# Side-chain chemistry at the interface of a minibinder and a head-tail joining protein

An exposed hydrophobic surface bordered by polar groups poses a double problem for a binder, which must cover the nonpolar carbon without stranding the polar neighbours away from water. The site studied here, on a head-tail joining protein from Pseudomonadota, was of this kind: leucines and phenylalanines lay along a helix, with aspartates in the adjoining loops and strands. All structures and changes in binding came from computation, not experiment.

Target sequence: MTVFDAALLTLFADPNLAEDALWRPGGMGAGQAIRVIRVQPQPVVDIGGAKLVQDGTVFDVPAAVAPAIAERDTIEANGQLYRVQAPPMPTMDGRVYRLDVVAI

Starting minibinder, 67 residues: SETVAELLKRLIESYKEKGEPDEELRKEAKEKYPAAAKVIDEVSNDPEMAVFILKYLADLMERIENQ

Predicted starting complex, target first:
Amino acid sequence: MTVFDAALLTLFADPNLAEDALWRPGGMGAGQAIRVIRVQPQPVVDIGGAKLVQDGTVFDVPAAVAPAIAERDTIEANGQLYRVQAPPMPTMDGRVYRLDVVAI
Amino acid sequence: SETVAELLKRLIESYKEKGEPDEELRKEAKEKYPAAAKVIDEVSNDPEMAVFILKYLADLMERIENQ
């Protein structure tokens, strides 16, 4: 583990930026405790007078903590269950995975 | 007006150019991004690490602000 990975773990331990979550590979099993940073969901889209509510959420996770995280895994955070709906996007030279998730 | 992500990028440039933070930019960044204030304070002593961490915070805020 590099000094940069250690700094990211410290950042993800911050109680103001990050929150506890439970990662379940394949959506099954007891899961693994991780820390995630929540990105705001997309705004409500208004199309032709019809109001569409979009529930798209993005979580970031240190790659060192969840190296095998994949599409169809689940994340449980603050009592809400989510499914990873796309392959994780690597950021920060592959040290952070950005997860496009949907509430289930 | 300037986004939080743009402000963080200017703070990053001060680290790269001077080897130390522009203190007014750092103060403003903490005021405009209170959730990150502790982290911003803690990285100020190591310019290389500060640039790395601040780049992540800027990327995060850019994503949030553009949604």

The starting binder engaged the site mainly through helix 4, aided by helix 3 and a loop. Each round applied mutations to the running best, which was replaced only by a variant predicted to bind better. Mutations always refer to the binder.

## The central patch and its edge

In round 1, A35D, F52L and Y56M together were predicted to impair binding severely. No reliable pose emerged, so the loss could not be assigned. On binder helix 4, F52 had covered target F4, L8, M92 and R95, while Y56 had lain among target L11, F12, I37, M92 and V96 and hydrogen-bonded to target D60. Both rings were removed, and an acid replaced the alanine against target N16.

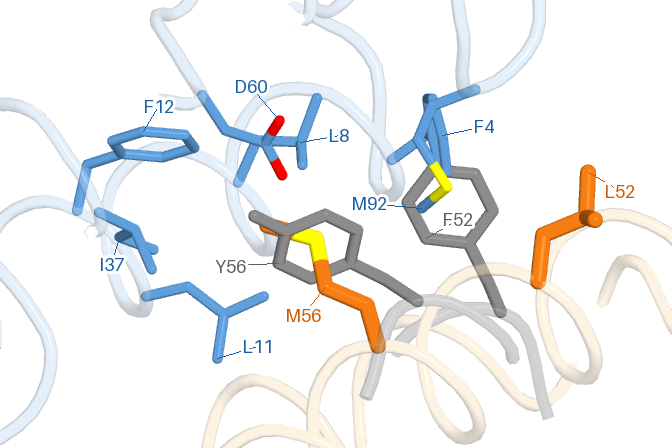
Y56M and F52L near target F4, L11, F12, D60 and M92, with old side chains in gray, new ones in orange and target residues in blue. Only one of the repeated predictions is pictured each time, with dashes for its possible hydrogen bonds; the text goes by what most predictions agree on, which may be fewer bonds.

Round 2 tested A35I, on helix 3, which was predicted to bind worse. The isoleucine left target N16 for T10, L11 and D14, and binder K38 and E42 reached target T10. However, binder Y33, M49 and F52 lost target L17, A7 and L8, respectively, suggesting that the added bulk disturbed packing elsewhere.

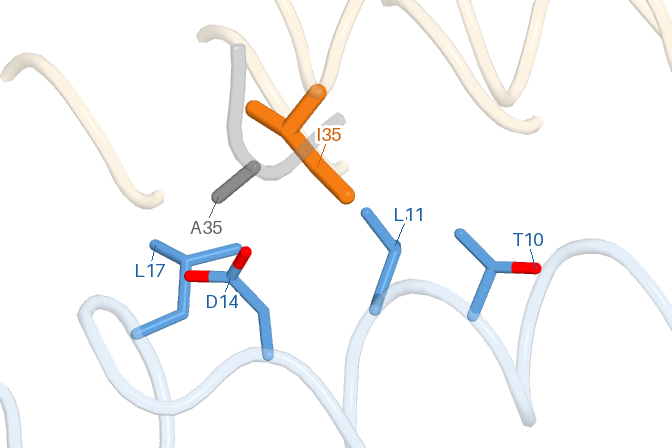
A35I with target T10, L11, D14 and L17, the old binder laid onto the new pose.

L57Y, in round 3, was predicted to improve binding greatly and became the running best. The leucine on helix 4 had touched only target L11; the tyrosine kept that contact, extended to L17 and hydrogen-bonded to D14. The pose shifted, and binder Y33 exchanged its packing on target L17 for hydrogen bonds to D14 and N16. A ring tipped with a hydroxyl apparently suited this boundary between leucines and a carboxylate.

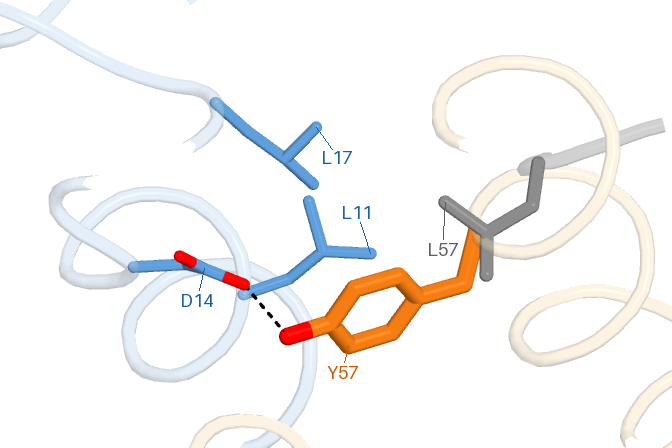
L57Y with target L11, D14 and L17.

## Helix 4 and the flanking contacts

Round 4 combined F52K, I53V and I64V, which were predicted to be advantageous and were all carried into the running best. K52 gave up the phenylalanine's contact with target M92 but still lay against F4 and formed a salt bridge with D93. V53 retained target F4, V64 only grazed target N16 and L17, and binder Y56 gained target F12. No single mutation could be credited.

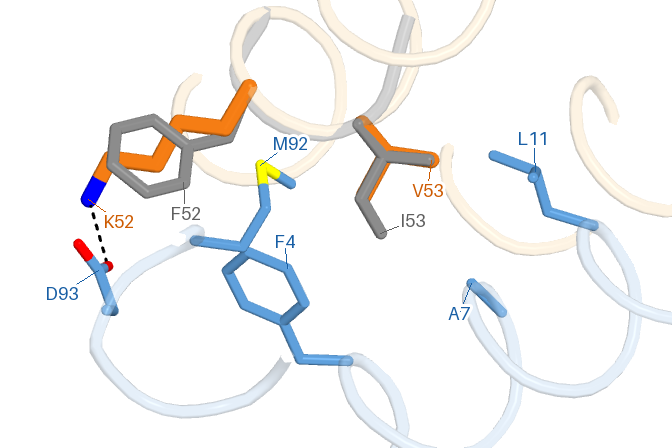
F52K and I53V with target F4, A7, L11, M92 and D93.

Y33D, K52L and Y57L, in round 5, were predicted to be highly damaging. D33 made no lasting contact, L52 lost the salt bridge to target D93, and L57 merely brushed target L11 and L17. Both tyrosine hydrogen bonds to target D14 disappeared, and the new aspartate may also have been repelled by it.

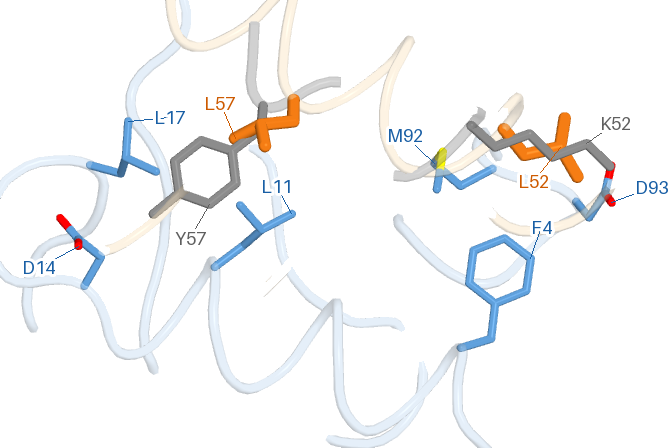
K52L and Y57L with target F4, L11, D14, L17 and D93.

The round 6 variant, carrying K38L, V39I and Y56F, was predicted to bind far worse. On helix 3, positions 38 and 39 both moved from target T10 to A7. F56 kept target L8 and M92 and gained V96, but lost L11, F12 and the hydrogen bond to D60. The missing hydroxyl was a plausible cause, though inseparable from the helix 3 changes.

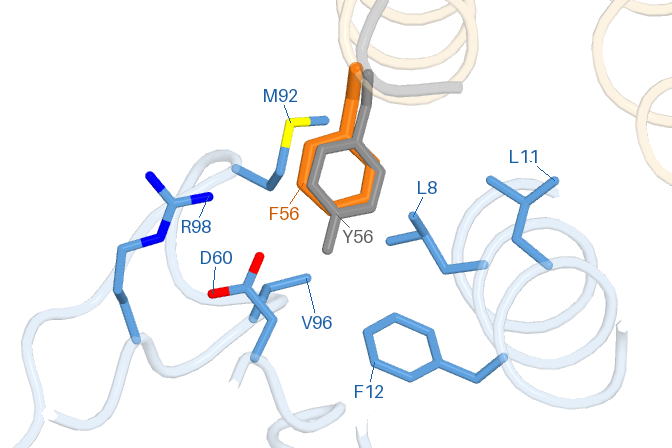
Y56F with target L8, L11, F12, D60, M92 and V96.

## The aromatic positions and their polar neighbours

Round 7 made the single loop mutation Y33F, which was predicted to impair binding sharply. Without the hydroxyl, the ring held neither target D14 nor N16, and binder Y57 also lost its hydrogen bond to D14. The two tyrosines therefore seemed to support each other at this polar edge.

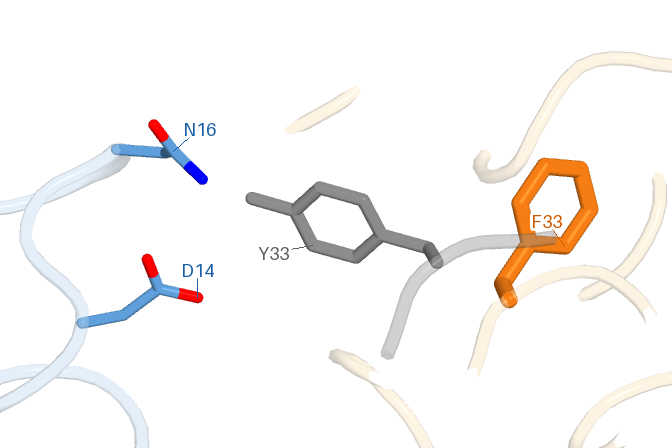
Y33F with target D14 and N16.

In round 8, E42M, K52Y and Y56M were predicted to be very damaging. M42 lost the glutamate's hydrogen bond to target T10. In a shifted pose, Y52 took over much of the former role of Y56, contacting target L11, M92 and V96 and hydrogen-bonding to D60, while M56 moved to target L11 and L17. Binder Y33 lost target D14 and N16, so supplying a tyrosine one turn earlier did not preserve the wider interface.

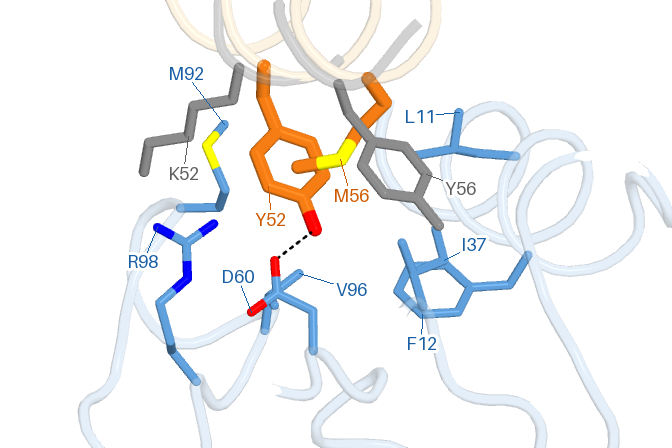
Y56M and K52Y with target L11, F12, D60, M92 and V96, the old binder laid onto the new pose.

Y56W alone, in round 9, was predicted to weaken binding drastically. The model could no longer place the binder with confidence. Tyrosine had fitted among target L8, L11, F12 and M92 while reaching D60; the larger indole, with a differently positioned donor, probably could not do both.

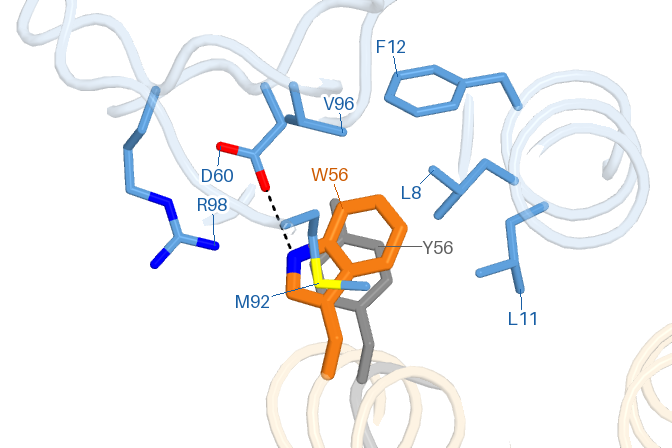
Y56W with target L8, L11, F12, D60 and M92.

Round 10 introduced E2L, A36M and K52E, and the variant was predicted to bind worse. Positions 2 and 36 had no persistent target contact before or after. E52 kept target F4 but lost D93, and binder Y56 lost target L8. Repulsion between E52 and target D93 was possible, although indirect effects of the other mutations could not be excluded.

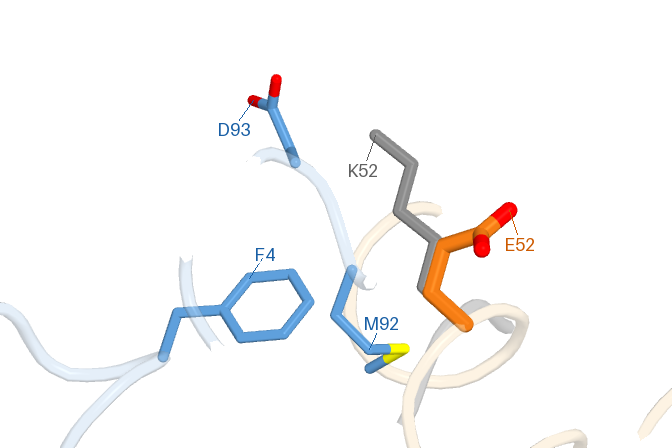
K52E with target F4, M92 and D93.

For Y57H, in round 11, a large impairment of binding was predicted. Histidine retained target L11 but neither L17 nor the hydrogen bond to D14. Although aromatic and capable of donating a hydrogen bond, it was probably too short to span these residues.

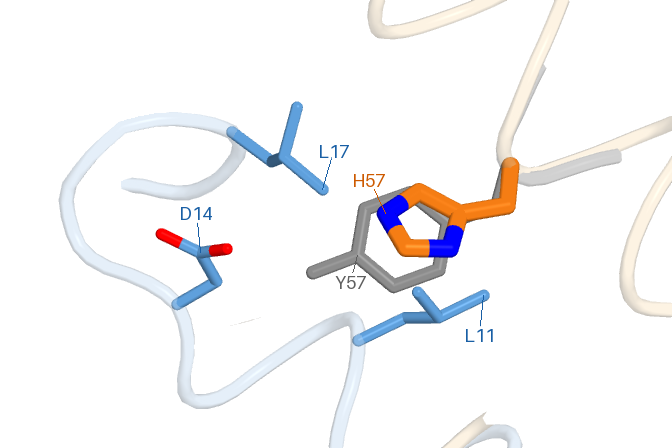
Y57H with target L11, D14 and L17.

Y56V, in round 12, was predicted to be severely damaging. It yielded no dependable pose. A short, branched side chain could presumably neither fill the space beside target F12 and M92 nor pair with D60. Taken with Y56W, this suggested a need for a particular shape as well as hydrophobicity.

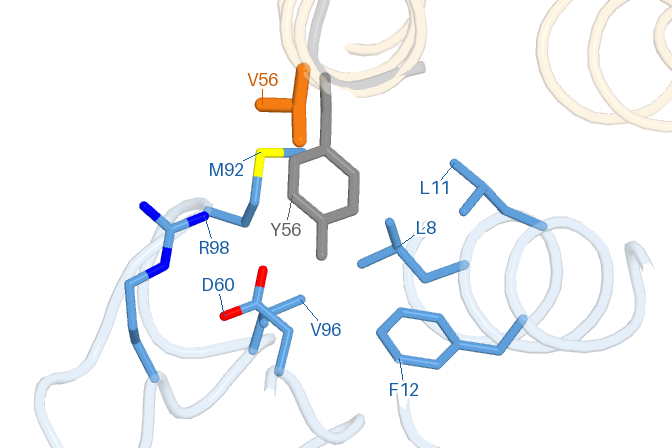
Y56V with target L8, L11, F12, D60 and M92, the variant laid onto the earlier design's pose.

## The surroundings of target F4 and the helix 4 face

Round 13 isolated K52L, which was predicted to be tolerated, with essentially no change in binding; the running best kept its lysine. Leucine preserved the packing on target F4 without the salt bridge to D93. That exposed ion pair thus appeared dispensable, and its loss was unlikely to explain round 5.

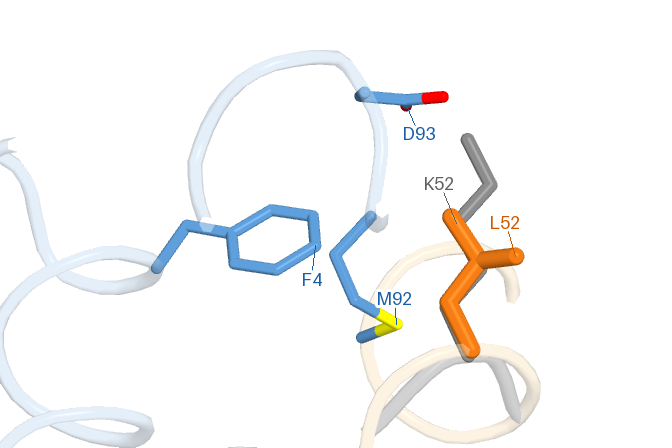
K52L with target F4, M92 and D93.

V39A, M49A and K52R, in round 14, were predicted to impair binding heavily. R52 maintained both target F4 and the salt bridge to D93, whereas A39 lost target L11 and A49 lost target V3. Reduced hydrophobic coverage seemed the likelier cause, despite new contacts from binder V53 to target A7 and L11.

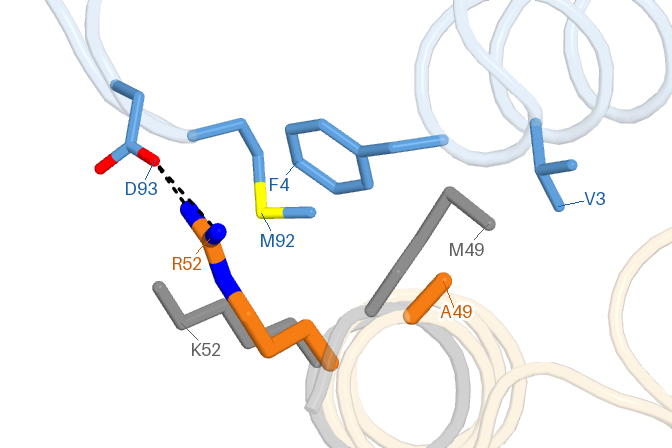
K52R and M49A with target V3, F4, M92 and D93.

With Y56L, Y57F and L60K, the round 15 variant was predicted to bind much worse. Its pose could not be established. The mutations removed the hydroxyls that had paired with target D60 and D14, and put a charge where leucine had covered target L17 and I37. Any of these could have contributed.

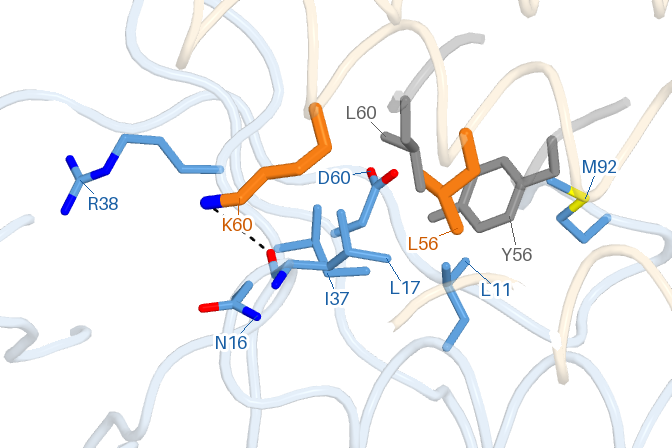
Y56L and L60K with target L11, L17, I37, D60 and M92.

## The polar rim from target T10 to N16

In round 16, Y33K was predicted to impair binding. Lysine formed a salt bridge with target D14 and kept a hydrogen bond to N16, but lacked the ring's packing on D14. The predicted loss was smaller than for Y33F, suggesting that polar contacts mattered most here and that the ring added to them.

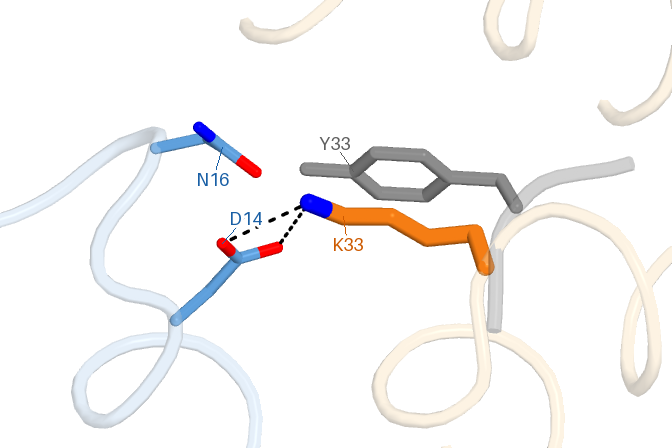
Y33K with target D14 and N16.

K38R, in round 17, was predicted to leave binding about the same and was not retained. Both long, basic side chains rested against target T10, and the guanidinium group found no additional partner.

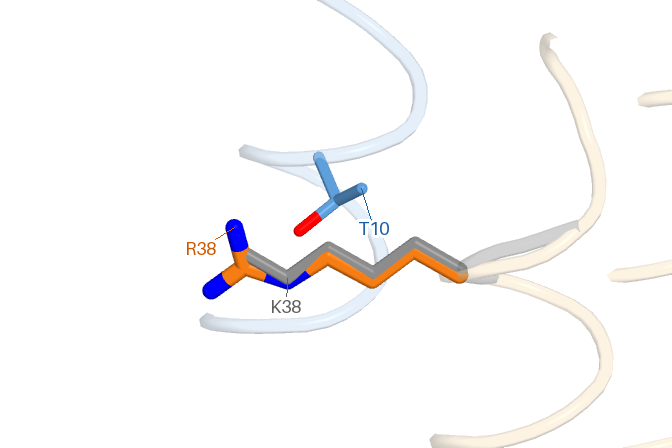
K38R with target T10.

Round 18 tested Y33E, which was predicted to be strongly damaging. Glutamate held neither target D14 nor N16, binder Y57 lost its hydrogen bond to D14, and binder M61 left target L17. Like phenylalanine, glutamate could not donate a hydrogen bond, and its charge probably opposed the target's aspartate.

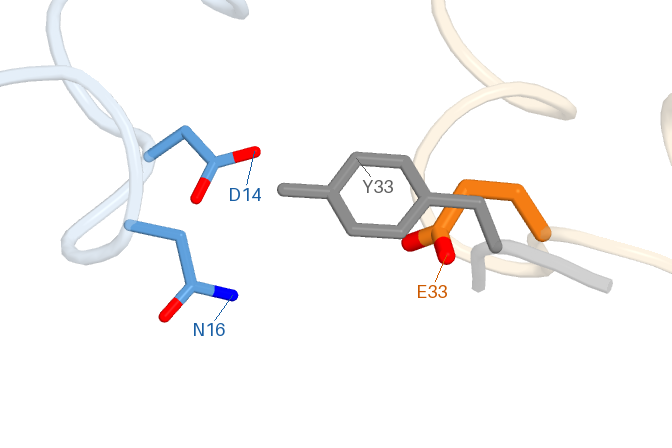
Y33E with target D14 and N16.

The reversion Y57L, in round 19, was predicted to bind worse. Leucine contacted target L11 but missed L17 and D14, and binder E42 lost target A7 and T10. The predicted penalty was milder than for histidine, perhaps because leucine better matched target L11. It was also milder than in round 5, pointing to a contribution from Y33D there.

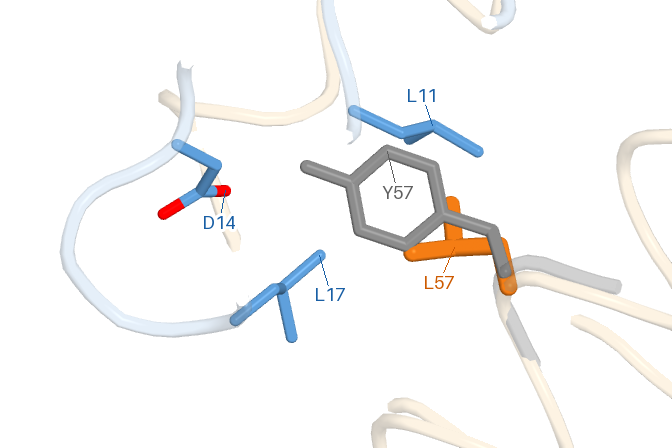
Y57L with target L11, D14 and L17.

## What the target asked of a binder

The best design overall was that of round 4, carrying F52K, I53V, L57Y and I64V. It was predicted to bind far better than the starting design, with a confidently modelled interface.

Final sequence: SETVAELLKRLIESYKEKGEPDEELRKEAKEKYPAAAKVIDEVSNDPEMAVKVLKYYADLMERVENQ

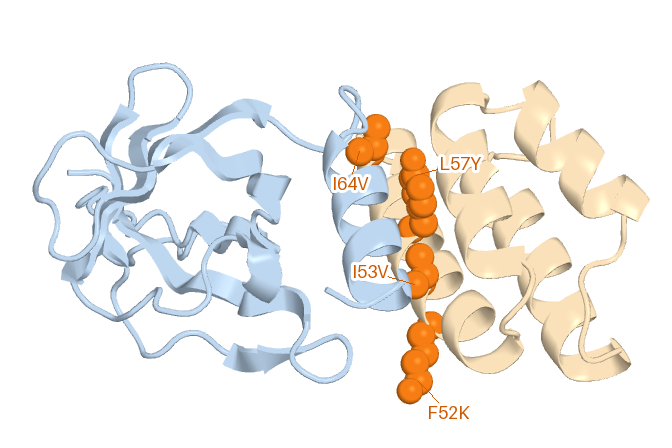
The final complex, with the target in pale blue, the binder in pale orange and side chains differing from the start as orange spheres.

The predictions favored three binder tyrosines, each pairing its hydroxyl with a target aspartate. Y56 filled the patch formed by target L8, L11, F12 and M92 while reaching D60. Y57 spanned target L11 and L17 to reach D14, and Y33 engaged target D14 and N16. Around them, binder V39, M49, V53, L60 and M61 supplied nonpolar cover and E42 hydrogen-bonded to target T10, although their individual contributions were not isolated. Position 52 accepted lysine or leucine against target F4, and position 38 accepted lysine or arginine.

The predictions disfavored replacing any of these tyrosines, particularly with an acid or phenylalanine at 33, tryptophan or valine at 56, or histidine at 57. Added bulk at 35 was also unfavorable and, on the weaker evidence of combined mutations, so were an acid at 52 and truncation at 39 and 49.